Recognition of a Cupriavidus immunity protein by an antibody Fv

The target, a contact-dependent growth inhibition system immunity protein from Cupriavidus, or possibly one domain of it: MDETRYTELSHFLGIYFGQDYDLWGQNAEELIRAYICESDATMWKSMLLEIEAFRKNHVADLDAAFQREFDCAIDLTVWGFTIESFLEEVQRHLKEAI

The starting Fv: VH: EVQLVESGGSVVQPGRALRLSCAASGITIRYKFMYWVRQAPGKGLEWLGVIIGDGGSTYYADSVKGRFTISRDNSKNTLYLQMNSLRIEDTAVYYCAKRSPVQRSSNDGMNVWGQGTTVTVSS VL: QSVLTQPRSVSGSPGQSVTISCTGTSSDVGKLRLVSWYQQHPGKAPKFMIYDVSKRPSGVPDRFSGSKSGNTASLIISGLQAEDEADYYCSSVVRVMRLVFGGGTQLTVL

The site is largely helical, with acidic loops alongside. VL meets the stretch from Asp20 to Gln26, while VH covers Trp24, the helix from Glu30 to Glu38, and nearby residues including Glu8, His11, Met43 and Trp44. Antibody residues are marked VH or VL and numbered sequentially along each chain; unmarked residues are the target's. All structures and binding effects here are computed, and none has been measured. Each variant is made from the best design so far and compared with it.

The first variant combines VH Tyr31His and VH Arg104Pro. The tyrosine, in CDR-H1, lies against Ile36, Cys37 and Trp44. The arginine, in CDR-H3, forms a salt bridge with Glu8, hydrogen-bonds to His11 and touches Met43. Predicted binding is essentially unchanged. Histidine keeps only Ile36 and proline makes no lasting contact, so the lost interactions seem to contribute less than their appearance suggests.

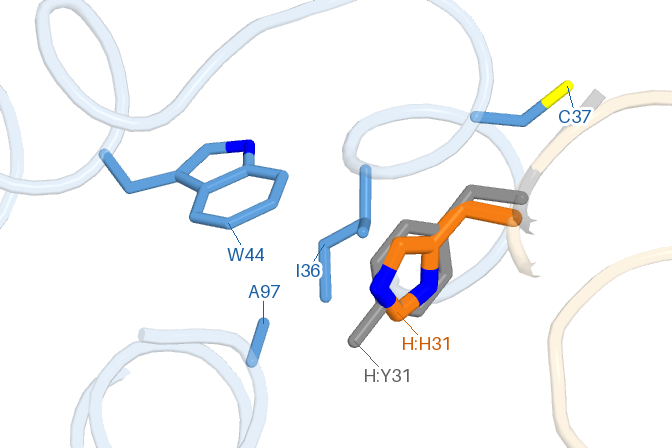
VH Tyr31His near Ile36, Cys37 and Trp44, with the old side chain gray, the new one orange and target residues blue. Each close-up shows one of several predicted models, with close polar atoms joined by dashes; the discussion ignores those that don't recur across predictions.

VH Phe33Tyr is paired with VL Leu34Ile. The phenylalanine sits among Trp24, Ala34, Cys37 and Glu38, and the CDR-L1 leucine rests on Leu23. The variant comes out behind in the prediction, with no reliable binding geometry. A partly buried hydroxyl or a side chain branched nearer the backbone could be responsible.

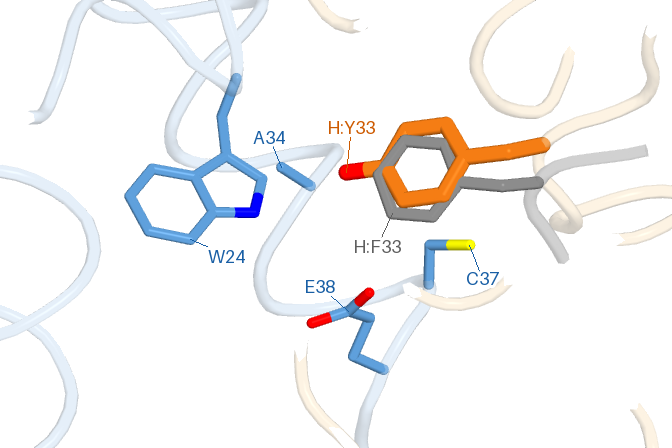
VH Phe33Tyr with Trp24, Ala34, Cys37 and Glu38.

VH Asp54Ser changes a CDR-H2 residue that has no persistent target contact. Predicted binding is sharply reduced, and the Fv can no longer be placed with confidence. The contacts do not explain this, although the aspartate might support its loop or complement the charge of nearby Arg33.

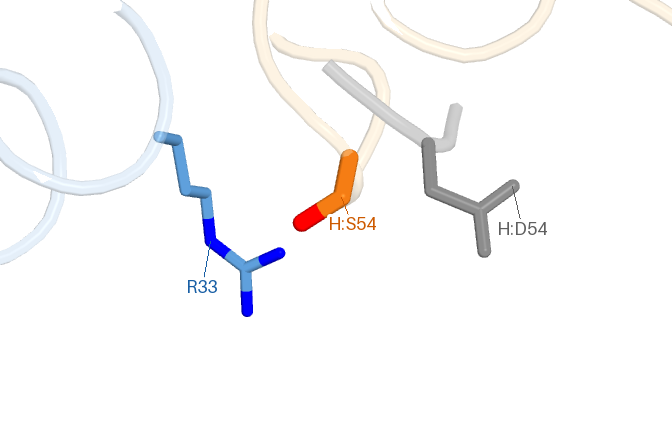
VH Asp54Ser near Arg33, with the variant laid onto the earlier design's pose.

VH Ser57Thr and VL Arg33Leu come together. The CDR-H2 serine grazes Glu30, whereas the CDR-L1 arginine forms salt bridges with Asp20 and Asp22 and lies along Leu23. This is a much poorer predicted binder, with an uncertain pose. Loss of the positive charge beside the aspartates is the likelier cause, though the threonine cannot be excluded.

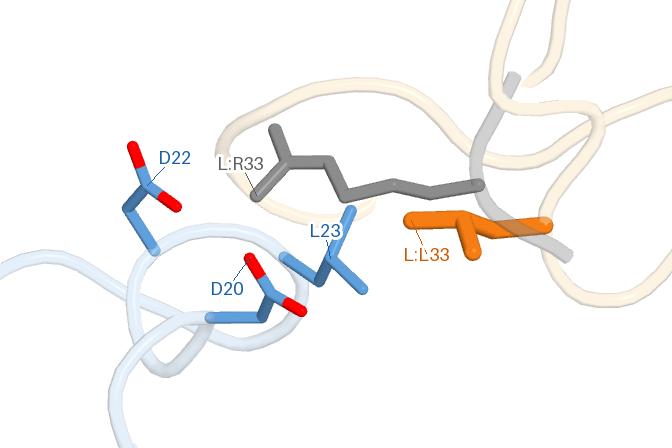
VL Arg33Leu with Asp20, Asp22 and Leu23.

VH Tyr31Asn and VH Phe33Leu replace both CDR-H1 rings that cover the helix around Ile36 and Cys37. The prediction stays about level. Asparagine only brushes the tyrosine's former partners, leucine skims Cys37 and Glu38, and VH Arg104 leaves Met43. Neither ring appears indispensable in this background, but the starting design is retained.

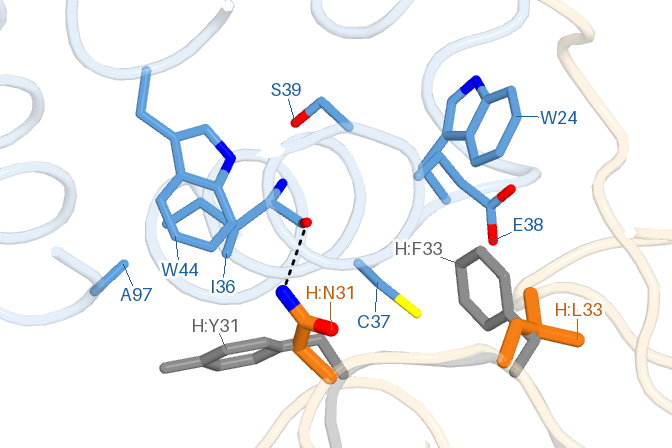
VH Tyr31Asn and VH Phe33Leu with Trp24, Ile36, Cys37, Glu38 and Trp44.

In CDR-L3, VL Arg95Asn accompanies VL Met97Val. The arginine rests against Asp22, while the methionine touches Leu23 and Trp24 and makes a main-chain hydrogen bond with Leu23. Predicted binding is reduced, and no dependable pose emerges. A short, branched valine may fit this hydrophobic surface less well, but its effect is not separated from the asparagine's.

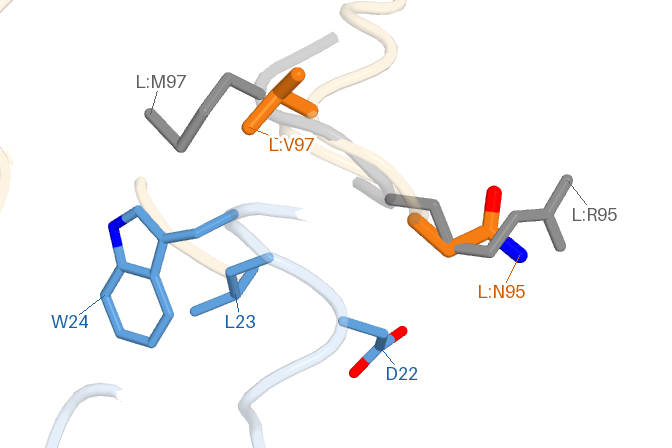
VL Met97Val and VL Arg95Asn with Asp22, Leu23 and Trp24.

VH Arg104Lys alters the residue that reaches Glu8, His11 and Met43, and VL Leu34Gln alters one that covers Leu23. The pair comes out behind in the prediction. Lysine finds no stable partner and glutamine only grazes Leu23 and Trp24, although VH Arg99 gains a salt bridge with Glu38 and VH Gln103 a hydrogen bond to Tyr16. Since the proline variant lost the arginine's contacts without evident cost, suspicion falls on the polar glutamine beside a hydrophobic patch.

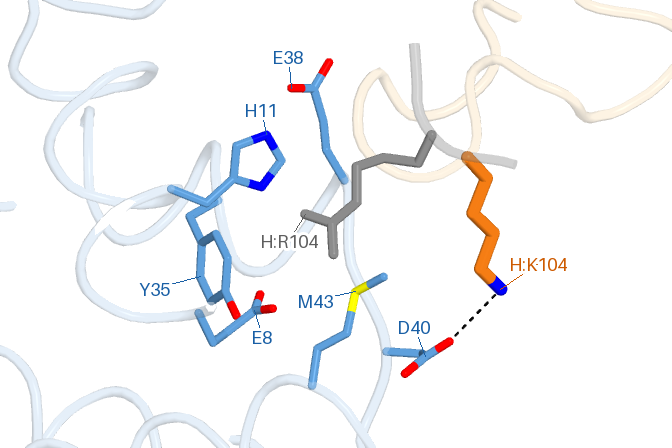
VH Arg104Lys with Glu8, His11 and Met43.

VH Tyr31Met and VH Arg104Phe revisit the tyrosine beside Trp44 and the arginine paired with Glu8. Predicted binding hardly moves. Methionine holds Ile36 and Cys37, and phenylalanine merely brushes Glu38. Both positions again look permissive.

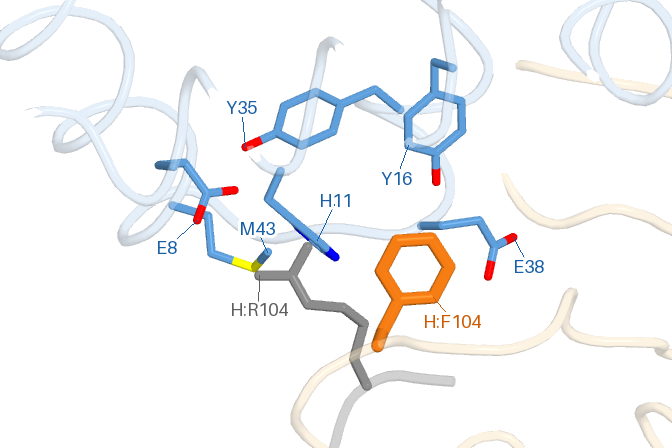
VH Arg104Phe with Glu8, His11, Glu38 and Met43.

VL Arg33Thr, made alone, replaces the side chain bridging Asp20 and Asp22. The result is a poorer predicted binder whose placement is uncertain. Threonine has neither the charge nor the reach of arginine, and together with the leucine variant this suggests that the acidic loop needs a long, basic partner.

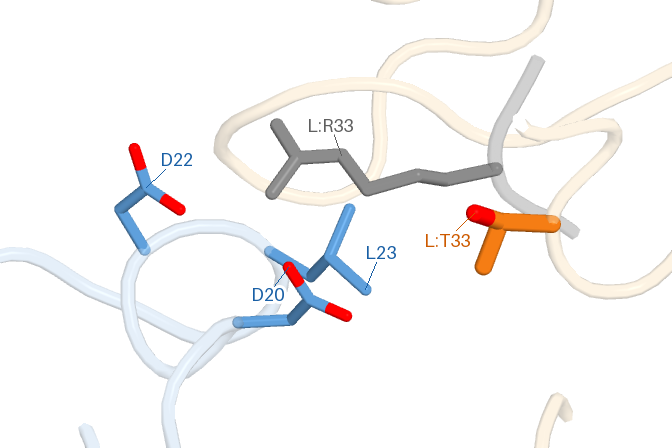
VL Arg33Thr with Asp20, Asp22 and Leu23.

VH Val102Leu lengthens a CDR-H3 side chain that rests on Trp24. Predicted binding is improved, and this becomes the best design so far. Leucine keeps Trp24, reaches Glu38 and hydrogen-bonds to it through the backbone, while VL Leu34 gains Trp24. Contacts lapse between VH Pro101 and Glu38 and between VL Met97 and Leu23, as does the hydrogen bond from VH Arg104 to His11. The extra carbon probably fills the space between Trp24 and Glu38 more completely.

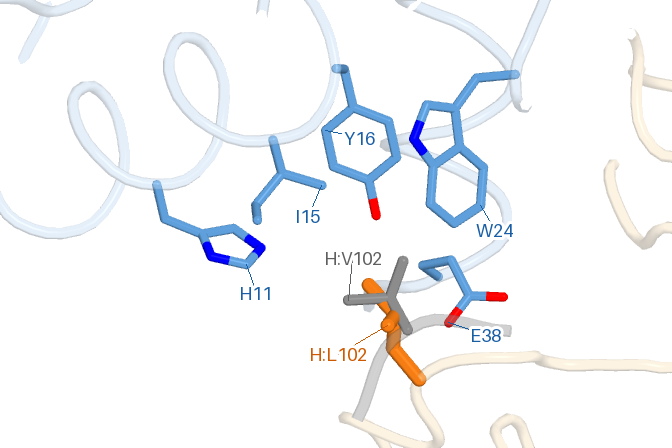
VH Val102Leu with His11, Ile15, Tyr16, Trp24 and Glu38.

On this new background, VH Phe33Leu is combined with VH Ser100Asp. The phenylalanine still spans Trp24 to Glu38, and the CDR-H3 serine hydrogen-bonds to Glu38. The variant falls far behind in the prediction. The pose shifts, leucine retains only a light touch on Cys37, aspartate has no lasting contact, and VH Pro101 and VL Leu34 lose Trp24. As this leucine was tolerated earlier, repulsion between the aspartate and Glu38 is the more plausible cause.

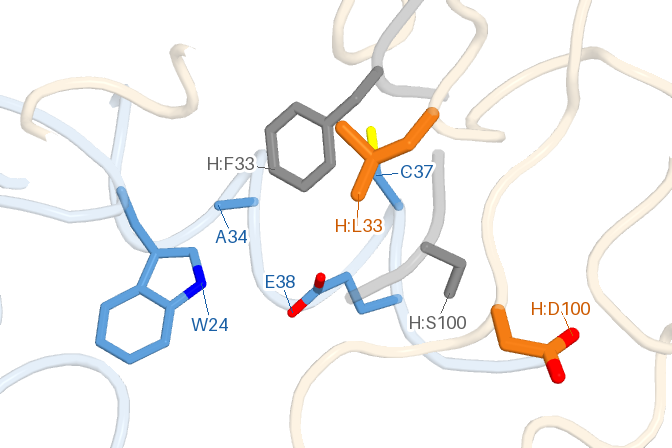
VH Phe33Leu and VH Ser100Asp with Trp24, Ala34, Cys37 and Glu38.

VH Tyr31Trp and VH Pro101Phe replace a tyrosine now touching Ile36 and Ala97 and a proline lying on Trp24. This is a better predicted binder, and both substitutions are carried forward. Tryptophan adds Trp44, and the phenylalanine makes a backbone hydrogen bond to Glu38. VH Arg104 regains its bond to His11, and VH Ser105 meets Asp40. The larger indole may help, as may the backbone NH that proline lacks.

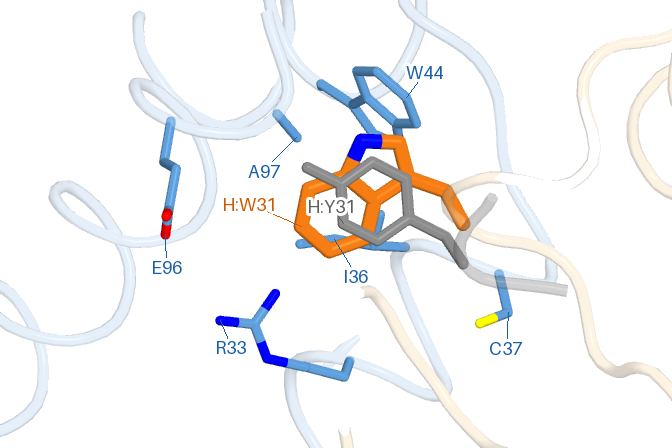
VH Tyr31Trp with Ile36, Trp44 and Ala97.

VH Asp54Ser returns alongside VL Val96Ile. The aspartate now grazes Arg33, while the CDR-L3 valine lies against Gly25 and Gln26 and makes main-chain hydrogen bonds with Asp22 and Leu23. Predicted binding is greatly reduced, and the pose is unresolved. The serine did similar damage alone, so little can be inferred about the isoleucine.

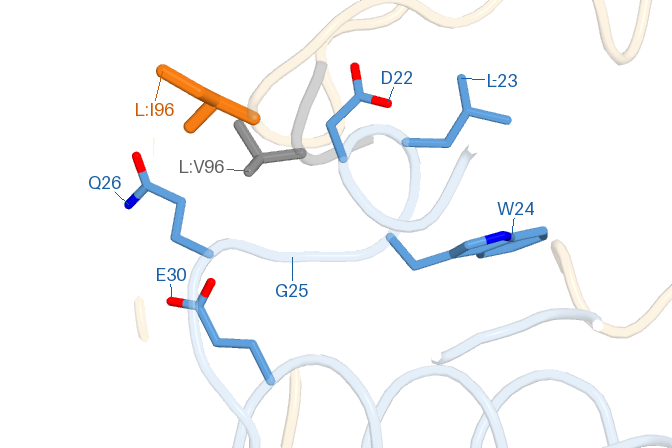
VL Val96Ile with Asp22, Leu23, Gly25 and Gln26, the variant laid onto the earlier design's pose.

VH Arg30Ile and VH Gln103Leu change residues in glancing contact with Glu96 and Glu38, respectively. The prediction is about the same, and neither is kept. Isoleucine makes no steady contact and leucine remains marginal, although VH Asp54 gains a salt bridge with Arg33. Both positions are probably too peripheral for added hydrophobicity to pay.

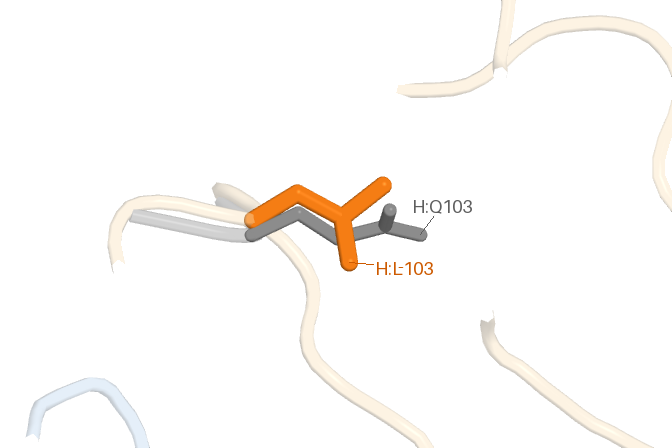
VH Gln103Leu, with no target residue close enough to be drawn.

VH Lys32His changes a CDR-H1 residue that just reaches Cys37. Predicted binding is effectively unchanged, and the lysine stays. Histidine makes the same faint contact, suggesting that little depends on this side chain.

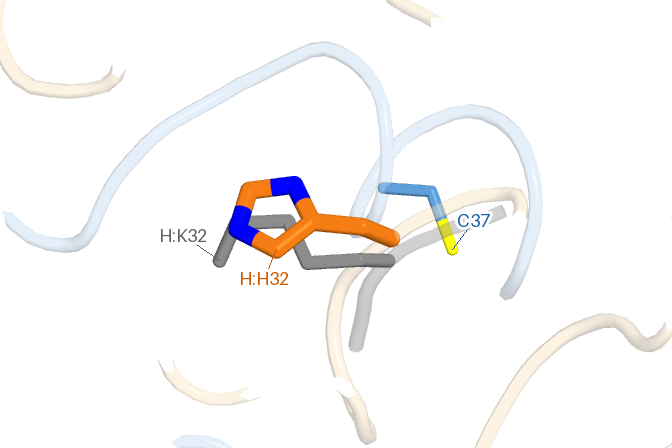
VH Lys32His beside Cys37.

VH Ser100Asn is joined by VL Arg95Pro. The serine hydrogen-bonds to Glu38, and the arginine by now only skims Asp22, Leu23 and Gln26. The variant comes out ahead in the prediction and becomes the best design so far. Asparagine lies against Glu38 and bonds to its backbone, while proline settles onto Asp22 and Leu23. VL Val96 loses its main-chain bonds, and VH Tyr59 a hydrogen bond to Gln26. Closer packing, perhaps with a stiffer CDR-L3, seems to outweigh these losses, though neither substitution can be credited alone.

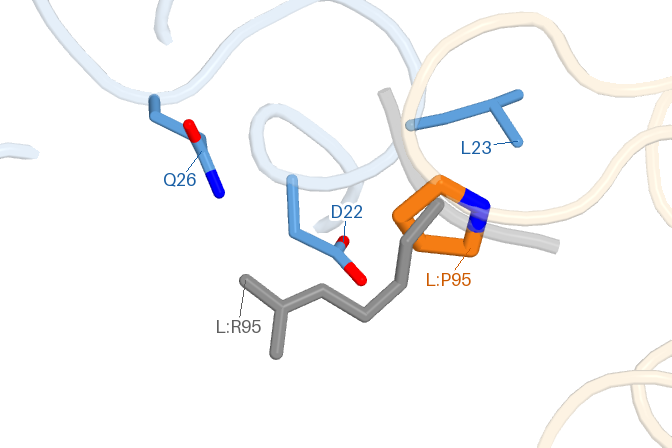
VL Arg95Pro with Asp22, Leu23 and Gln26.

VH Trp31Tyr restores the original residue where tryptophan touches Ile36, Trp44 and Ala97. Predicted binding remains much the same, so tryptophan is retained. Tyrosine covers the same residues, although VH Asp54 loses a backbone hydrogen bond to Arg33. This suggests that the earlier paired gain owed more to VH Pro101Phe.

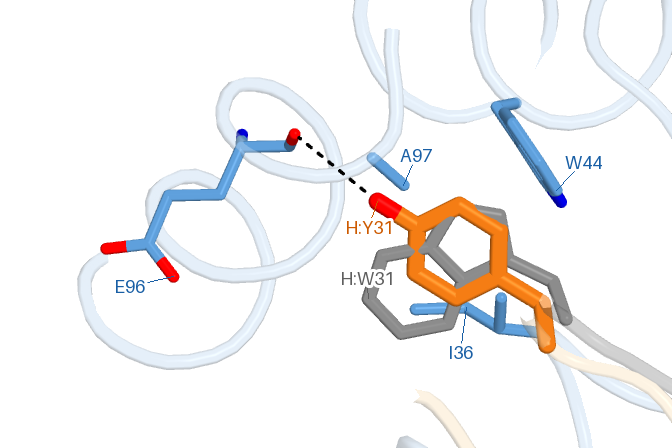
VH Trp31Tyr with Ile36, Trp44 and Ala97.

The best design overall carries VH Tyr31Trp, VH Ser100Asn, VH Pro101Phe, VH Val102Leu and VL Arg95Pro. It is a far better predicted binder than the starting Fv, with a confidently modelled interface.

The final Fv: VH: EVQLVESGGSVVQPGRALRLSCAASGITIRWKFMYWVRQAPGKGLEWLGVIIGDGGSTYYADSVKGRFTISRDNSKNTLYLQMNSLRIEDTAVYYCAKRNFLQRSSNDGMNVWGQGTTVTVSS VL: QSVLTQPRSVSGSPGQSVTISCTGTSSDVGKLRLVSWYQQHPGKAPKFMIYDVSKRPSGVPDRFSGSKSGNTASLIISGLQAEDEADYYCSSVVPVMRLVFGGGTQLTVL

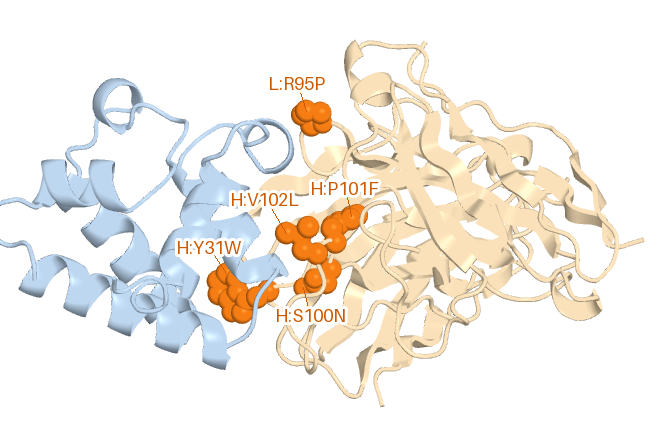
The final complex, with the target pale blue, the binder pale orange and side chains that differ from the start as orange spheres.

Against this target, the predictions favor a CDR-H3 fitted closely around Glu38. Leucine at VH 102, which also covers Trp24, is the one gain shown in isolation. Phenylalanine at VH 101 offers a backbone hydrogen bond, and a neutral polar residue such as asparagine suits VH 100. They also favor arginine at VL 33 for Asp20 and Asp22, and aspartate at VH 54 near the target's Arg33. Nonpolar side chains suit the surface around Leu23 and Trp24, supplied here by VH Phe33, VL Leu34, VL Pro95 and VL Met97. VH 31 and VH 104 accept varied side chains despite their visible contacts.

The clearest changes to avoid are serine at VH 54 and loss of the arginine at VL 33. On the weaker evidence of paired substitutions, the predictions also disfavor a negative charge at VH 100, replacing the leucine at VL 34, and shortening the methionine at VL 97.